Scientist: The target is a short-chain dehydrogenase from Bradyrhizobium, and the sequence here may be only one domain of it.

Target sequence: MSGELRNCNVVITGASAGVGRAAAHRFARAGARVGLIARDADALNDVKGELEGLGGAGFVAPADVSNPDEVFAAADSIVRQFGPIDVWINDAMVTVFSPVWKTSRA

Starting binder, 78 residues: DELRIFPNAENMEITFRLSPDRFLIARYARDPETGRRVLRLYEYDRETDRETLIRTIPVEGEAVRVEYGGRTFVFVFN

Backbone model:
Amino acid sequence: MSGELRNCNVVITGASAGVGRAAAHRFARAGARVGLIARDADALNDVKGELEGLGGAGFVAPADVSNPDEVFAAADSIVRQFGPIDVWINDAMVTVFSPVWKTSRA
Amino acid sequence: DELRIFPNAENMEITFRLSPDRFLIARYARDPETGRRVLRLYEYDRETDRETLIRTIPVEGEAVRVEYGGRTFVFVFN
């Protein structure tokens, strides 16, 4: 049944092309809300439109994943839009990055 | 509750929030020596900053079903 991941908030790094874009499509088909992180905002907007056509929702959050401050800011914007993040997916070819909540200690 | 997860690439890491302090981490990898695909599951405890390997599952079909922490996870491979 489509919508199995309705109300599931997913973040995908490297989401503008390749494996990350494909993963975004698969989660969107299942009804997920997907936060899209990559540098190329125009490419991310294309992906967002594709996800909406597949039954999911996309939110464009441009960031250079080699810069932790940019990733934290992107994650904050996704949380403001969708609420708490349920699933975080890192593309191994982009960087070795722990999920934001694993490294966030005040 | 059943979560369907789509590990679309080798070396992909997927983290799920189980509770405020506990997370399930799934690492999909191919053994470089044998070429076999495996899914390794860890529980991460944020309070102690520790990962514990819970299960190593050979990926031989299109899907792997895992029950953990009161949830059902279905990892779908293609």

All the structures and binding outcomes we discuss are computed predictions; none of them has been measured.

Scientist: Take the starting binder as the parent sequence. N11 is on the binder's second strand, just grazing the target's A92. If the binder carried N to G at position 11, would its binding to the target get stronger?

Colleague: Yes, it is predicted to get stronger, so G11 joins the parent sequence. N11 has little to lose, since its polar side chain only skims A92. G11, with no side chain beyond a hydrogen, skims the target's N90 and A92. Elsewhere, the binder's I5 comes to rest against the target's F27. That extra nonpolar contact may help, but the changes are too small to explain the gain with confidence.

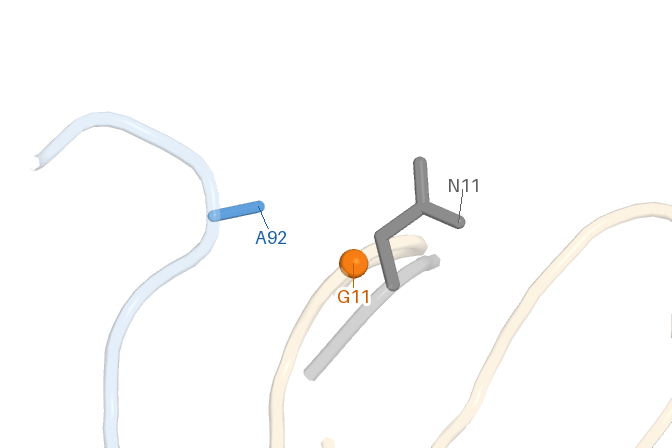
N to G at position 11, with the old side chain in gray, the new one in orange and the target's A92 in blue. The close-ups each come from a single predicted structure, whose polar contacts are dashed; a bond that most other predictions lack is treated as absent in the text.

Scientist: Next is P7, on the binder's first strand, where it has no lasting contact with the target. Does P to F at position 7 hurt the binder's binding?

Colleague: No, it is predicted to help, and F7 is carried forward. Yet F7 doesn't settle against the target either. The differences lie elsewhere: the binder's N8 now meets the target's A22, R17 forms a backbone-to-backbone H-bond with D86, and R46 lies against W101, while M12 lets go of I89. Any benefit is therefore probably indirect, and the contacts don't show how F7 would bring it about.

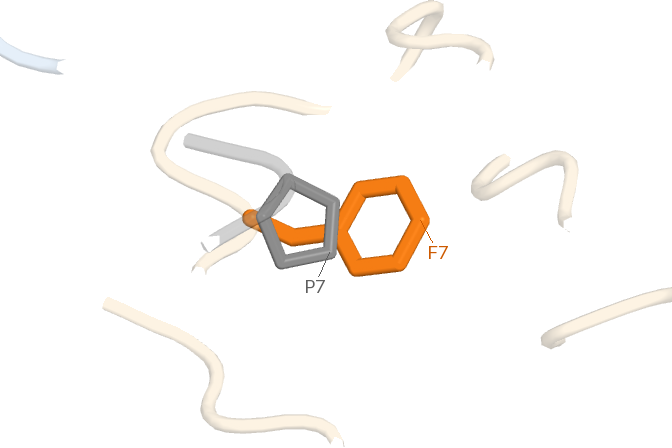
P to F at position 7 of the binder, where no target residue is close enough to be drawn.

Scientist: This trial has two substitutions at once. F16, on the second strand, lies against the target's V87, and D49, on the fifth, has a glancing contact with K102. Tell me whether F to Y at position 16 together with D to E at position 49 affects how the binder binds the target.

Colleague: It seems to: predicted binding improves, and both substitutions enter the parent sequence. Y16 keeps an aromatic ring but only skims the target's D86 and V87, and E49 keeps the negative charge but has no lasting contact. The binder's R46 also moves from W101 to K102. Neither new side chain gains an obvious contact, and since they were tried together, the credit can't be divided.

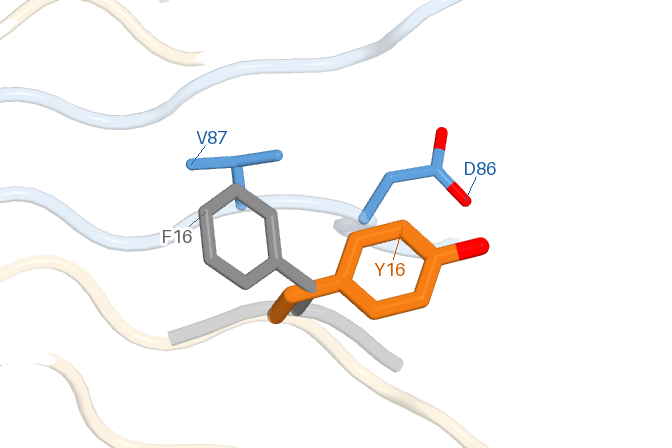
F to Y at position 16 of the binder, beside the target's D86 and V87.

Scientist: F6 is on the first strand, with its ring against the target's R26, F27 and A30. Can F to P at position 6 be regarded as beneficial for engagement of the target?

Colleague: No, it is predicted to be detrimental, so F6 stays. P6 still reaches R26 and F27 but loses A30, and the binder's R17 comes away from W101. M12 gains I89 and Y16 gains V87, which evidently doesn't make up the difference. A likely reason is that P is smaller and has no aromatic ring, so it covers less of this nonpolar patch.

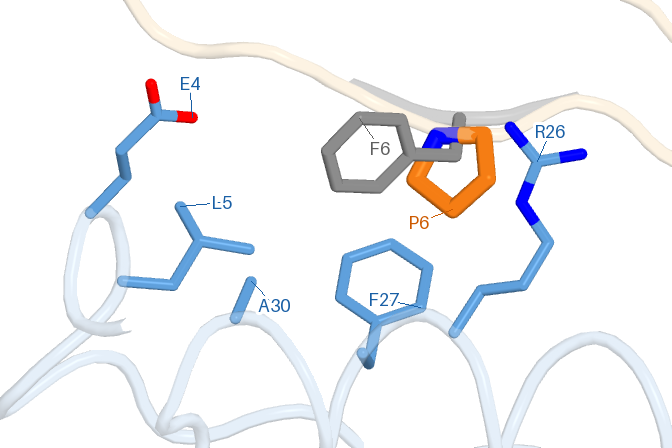
F to P at position 6 of the binder, near the target's R26, F27 and A30.

Scientist: Y44, on the fourth strand, lies against the target's K102. I'm deciding whether to order the Y to Q variant at position 44. Does it bind the target better or worse than the parent sequence?

Colleague: Neither; predicted binding is about the same, and the parent sequence keeps Y44. Q44 loses the lasting contact with K102, and nothing else at the interface changes notably. That suggests the ring's contact with K102 contributes little to the predicted binding.

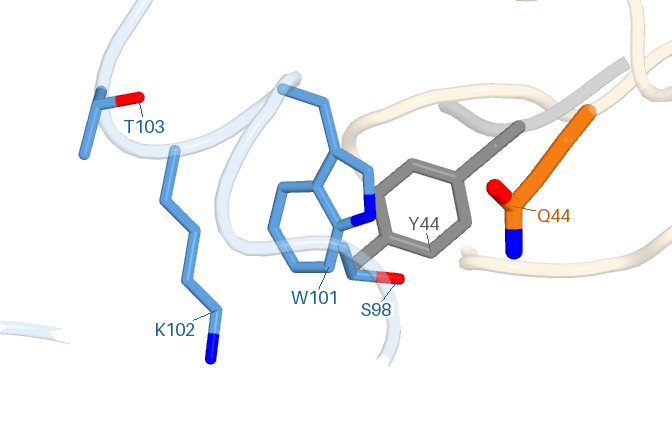
Y to Q at position 44 of the binder, near the target's W101 and K102.

Scientist: E13 is in the middle of the second strand. Its backbone H-bonds with the backbone of the target's N90, and its side chain makes a further H-bond to N90. Is E to S at position 13 harmful or helpful to the complex with the target?

Colleague: Harmful, and by a wide margin in the prediction; E13 stays. The backbone pairing with N90 survives, but the side chain's H-bond is gone. The binder's Y44 and R46 also leave K102, with R46 moving to W101. S is shorter than E and has no charge, so it probably can't replace what E13's side chain does at N90.

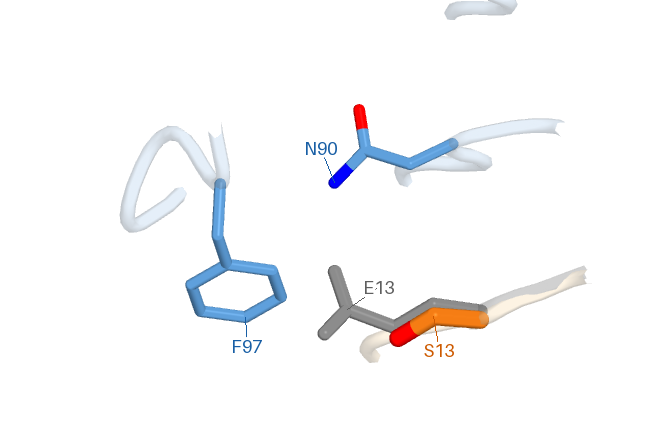
E to S at position 13 of the binder, beside the target's N90 and F97.

Scientist: L3, near the start of the first strand, sits against the target's own L5. If the binder carried L to N at position 3, would its binding to the target get stronger?

Colleague: No, it is predicted to weaken instead, and severely. The parent sequence is unchanged. N3 gives up the target's L5 and only skims E4. Nearby, the binder's R4 loses its salt bridge with E4, and F6 shifts off R26 and A30 onto V87. F7 and M12 pick up R26 and I89, without rescuing the result. The likely problem is a polar side chain where a nonpolar one had met another nonpolar one.

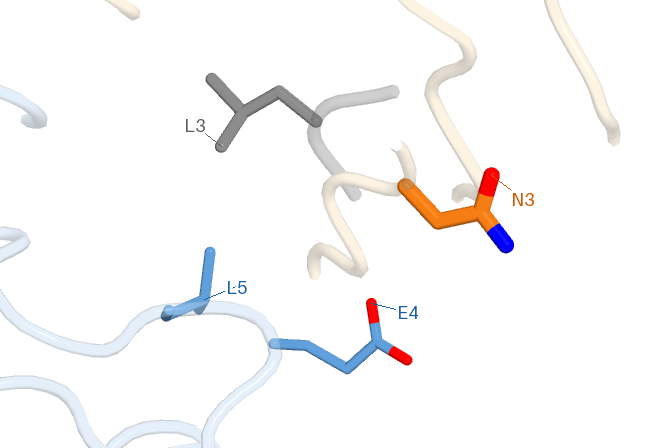
L to N at position 3 of the binder, near the target's E4 and L5.

Scientist: Back to F6, still against the target's R26, F27 and A30. Does F to Q at position 6 hurt the binder's binding?

Colleague: Yes, it is predicted to hurt binding badly, and F6 is retained. Q6 just skims R26 and loses both F27 and A30. The binder's R4 loses its salt bridge with E4, N8 leaves A23, and R17 leaves W101, although R46 gains W101. Q is polar and has no ring, which probably makes it a poor partner for F27 and A30.

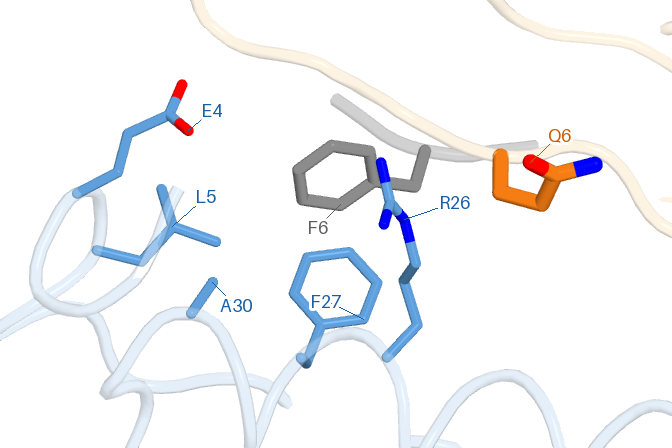
F to Q at position 6 of the binder, near the target's R26, F27 and A30.

Scientist: R46 is in a loop. It lies along the target's K102, and its side chain H-bonds to the backbone of S104. Tell me whether R to K at position 46 affects how the binder binds the target.

Colleague: It doesn't appear to; predicted binding stays about level, and the parent sequence keeps R46. K46 loses the H-bond to S104 but touches both W101 and K102. K preserves the long, positively charged character of R, which may be why the swap is tolerated.

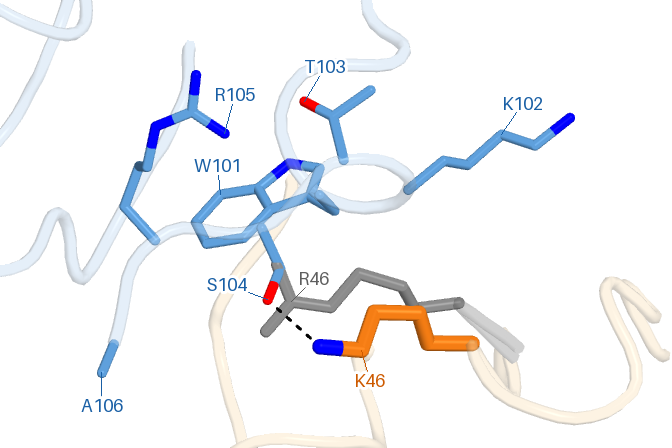
R to K at position 46 of the binder, near the target's W101, K102 and S104.

Scientist: A9 is in the loop before the second strand, tucked against the target's V19. Can A to F at position 9 be regarded as beneficial for engagement of the target?

Colleague: No, the prediction has it as detrimental, so A9 stays. F9 actually touches more, keeping V19 and adding D91. But the binder's neighboring M12 moves off V19 and onto I89. The bulky ring may be crowding M12 out of its place, so the added contact brings no net gain.

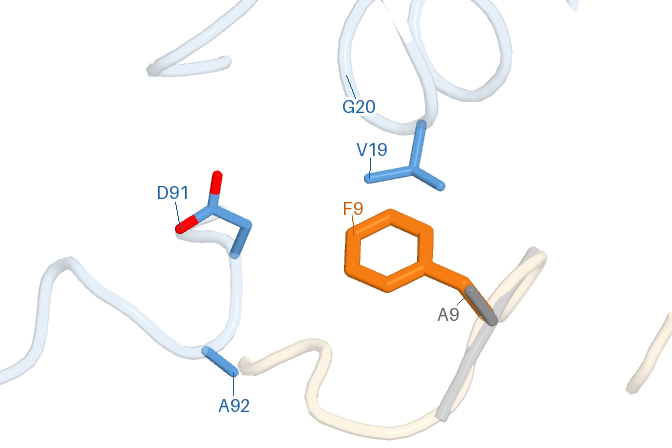
A to F at position 9 of the binder, near the target's V19 and D91.

Scientist: Position 6 again, with F6 still covering R26, F27 and A30 of the target. I'm deciding whether to order the F to T variant. Does it bind the target better or worse than the parent sequence?

Colleague: Worse; predicted binding drops sharply, and F6 remains. The model can't place this variant on the target reliably, so there are no new contacts to interpret. T is small and partly polar, and probably can't stand in for the large nonpolar ring.

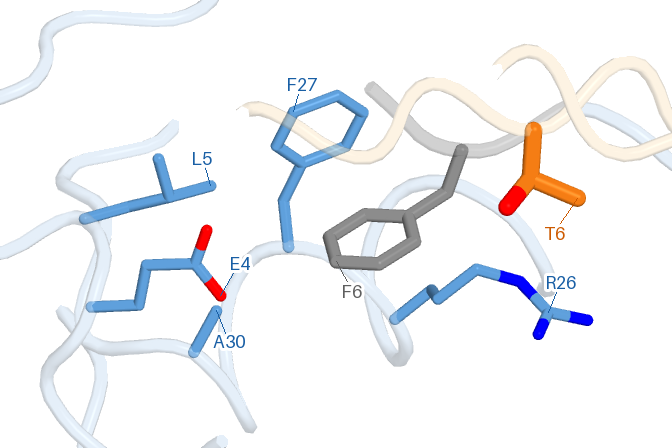
F to T at position 6 of the binder, near the target's R26, F27 and A30.

Scientist: Here is another pair: A to V at position 9, where A9 meets the target's V19, and R to Q at position 46, where R46 touches K102 and H-bonds to the backbone of S104. Is the pair harmful or helpful to the complex with the target?

Colleague: Harmful, with a large predicted loss, so neither is adopted. V9 still rests against V19. Q46 leaves K102 and H-bonds to the backbone of W101 instead of S104. The binder's N8 also loses A23, and Y44 loses K102. Q46 lacks the positive charge that R and K share, which may matter, but V9 could equally be at fault. The pair doesn't tell us which.

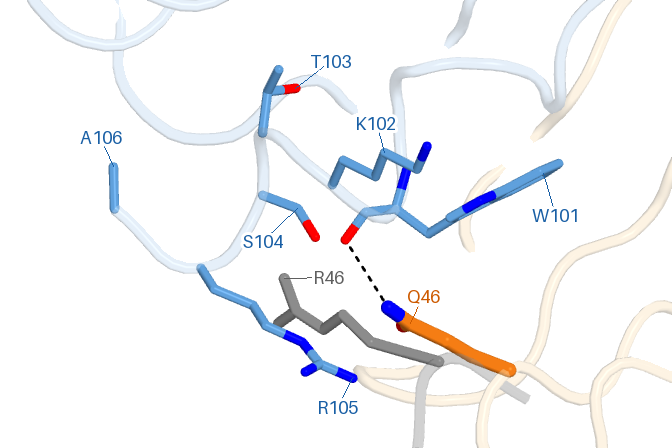
R to Q at position 46 of the binder, near the target's W101, K102 and S104.

Scientist: With F6 still in the parent sequence and the target's R26 right beside it, a negative charge is worth asking about. If the binder carried F to D at position 6, would its binding to the target get stronger?

Colleague: No, it is predicted to weaken, and F6 stays. D6 does form a salt bridge with R26, but it loses F27 and A30. The binder's R4 also loses its salt bridge with E4, N8 leaves A23, and R17 leaves W101, while Y16 gains V87. The new charge pair apparently doesn't repay the lost nonpolar contact.

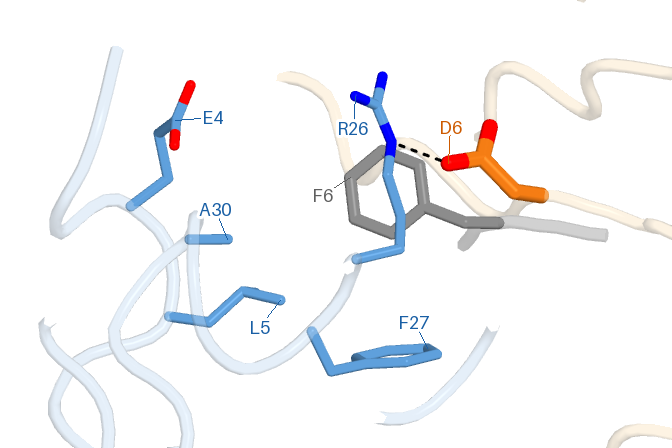
F to D at position 6 of the binder, near the target's R26, F27 and A30.

Scientist: M12, on the second strand, lies against the target's V19 and D91. Does M to H at position 12 hurt the binder's binding?

Colleague: Yes, it is predicted to hurt binding severely, so M12 is kept. This is another variant the model can't dock with any certainty, which leaves no contacts to compare. H is more polar than M, and that may suit the side of V19 poorly.

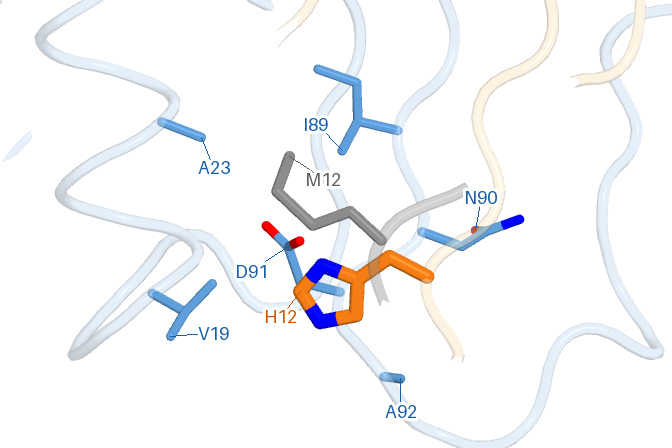
M to H at position 12 of the binder, near the target's V19 and D91.

Scientist: E13 still pairs with the target's N90 through both backbone and side chain. Tell me whether E to M at position 13 affects how the binder binds the target.

Colleague: It seems to: predicted binding weakens greatly, and E13 stays. As with S13, the backbone H-bond to N90 holds while the side chain's is lost. The binder's R17 leaves W101, R46 leaves K102, and Y44 trades K102 for W101. I5 and F23 gain V87 and V100, to no overall benefit. M is about as long as E but uncharged and nonpolar, so length alone doesn't seem to be what matters here.

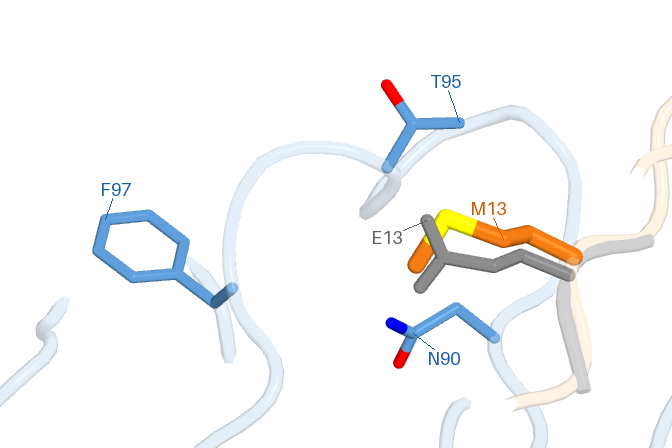
E to M at position 13 of the binder, beside the target's N90 and F97.

Scientist: I5, on the first strand, now has only a glancing contact with the target's V87. Can I to L at position 5 be regarded as beneficial for engagement of the target?

Colleague: Yes, it is predicted to be beneficial, and L5 becomes part of the parent sequence. The binder's L5 rests firmly against the target's F27, where I5 merely skimmed V87. The two side chains are equally nonpolar and differ only in shape, so the likely gain is a better fit against F27.

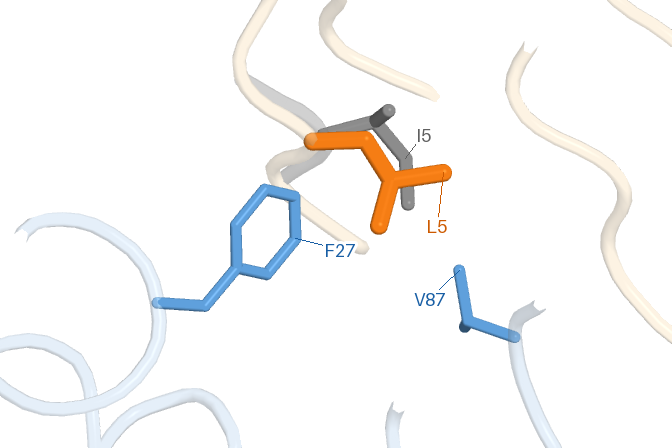
I to L at position 5 of the binder, near the target's F27 and V87.

Scientist: That changes the surroundings of F6, which still covers the target's R26, F27 and A30. I'm deciding whether to order the F to P variant at position 6 in this new parent sequence. Does it bind the target better or worse?

Colleague: Worse; predicted binding drops a long way, and F6 stays. P6 again holds R26 and F27 but loses A30, and the binder's R17 again leaves W101. N8 gains A22, R17 gains D86, and N78 gains an H-bond to R26, yet none of this compensates. The smaller, ringless side chain remains the likely reason, though the contacts don't explain why the drop is larger than before.

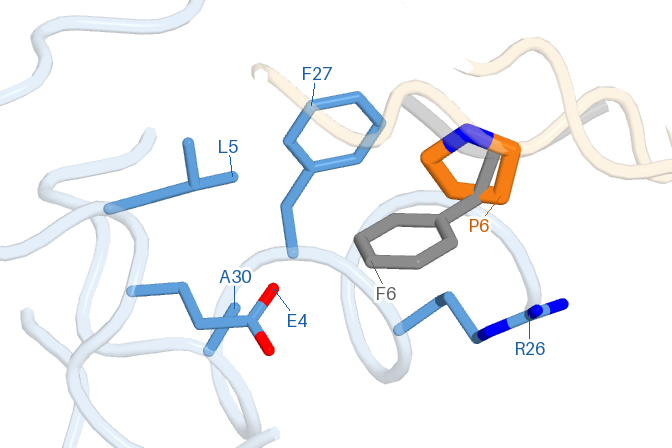
F to P at position 6 of the binder, near the target's R26, F27 and A30.

Scientist: Which sequence is the overall best, then?

Colleague: The parent sequence as it now stands, with L5, F7, G11, Y16 and E49. It is predicted to bind far better than the starting binder.

Final binder sequence: DELRLFFNAEGMEITYRLSPDRFLIARYARDPETGRRVLRLYEYDRETERETLIRTIPVEGEAVRVEYGGRTFVFVFN

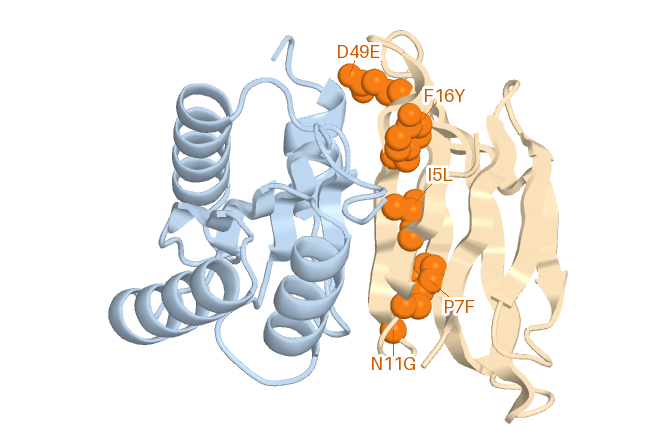
The whole final complex, with the target in pale blue, the binder in pale orange and the side chains that differ from the start as orange spheres.

Scientist: What does this target want from a binder?

Colleague: The predictions favor a nonpolar first strand. Position 6 wants F against the target's R26, F27 and A30; P, Q, T and D all do worse, even though D gains a salt bridge. Position 3 wants a nonpolar side chain such as L against the target's L5, and polar N is costly. Position 5 favors L over I, facing F27.

On the second strand, position 13 wants E, whose side chain H-bonds to the target's N90. S and M both fail there with the backbone H-bond intact. Position 12 favors M beside V19 and D91, and H is best avoided. Position 9 suits small A against V19. F is worse there, and V remains unresolved because it was only tried alongside Q46.

Around the target's K102 there is more freedom: Q is tolerated at position 44, and K at position 46. Q46 is a risk, though not a proven fault. G11 and F7 are favored without a clear contact to explain them, and Y16 and E49 are supported only as a pair.

The thing to avoid is giving up nonpolar cover over F27 and A30, or E13's side-chain H-bond, for a contact elsewhere. In these predictions, such trades don't pay.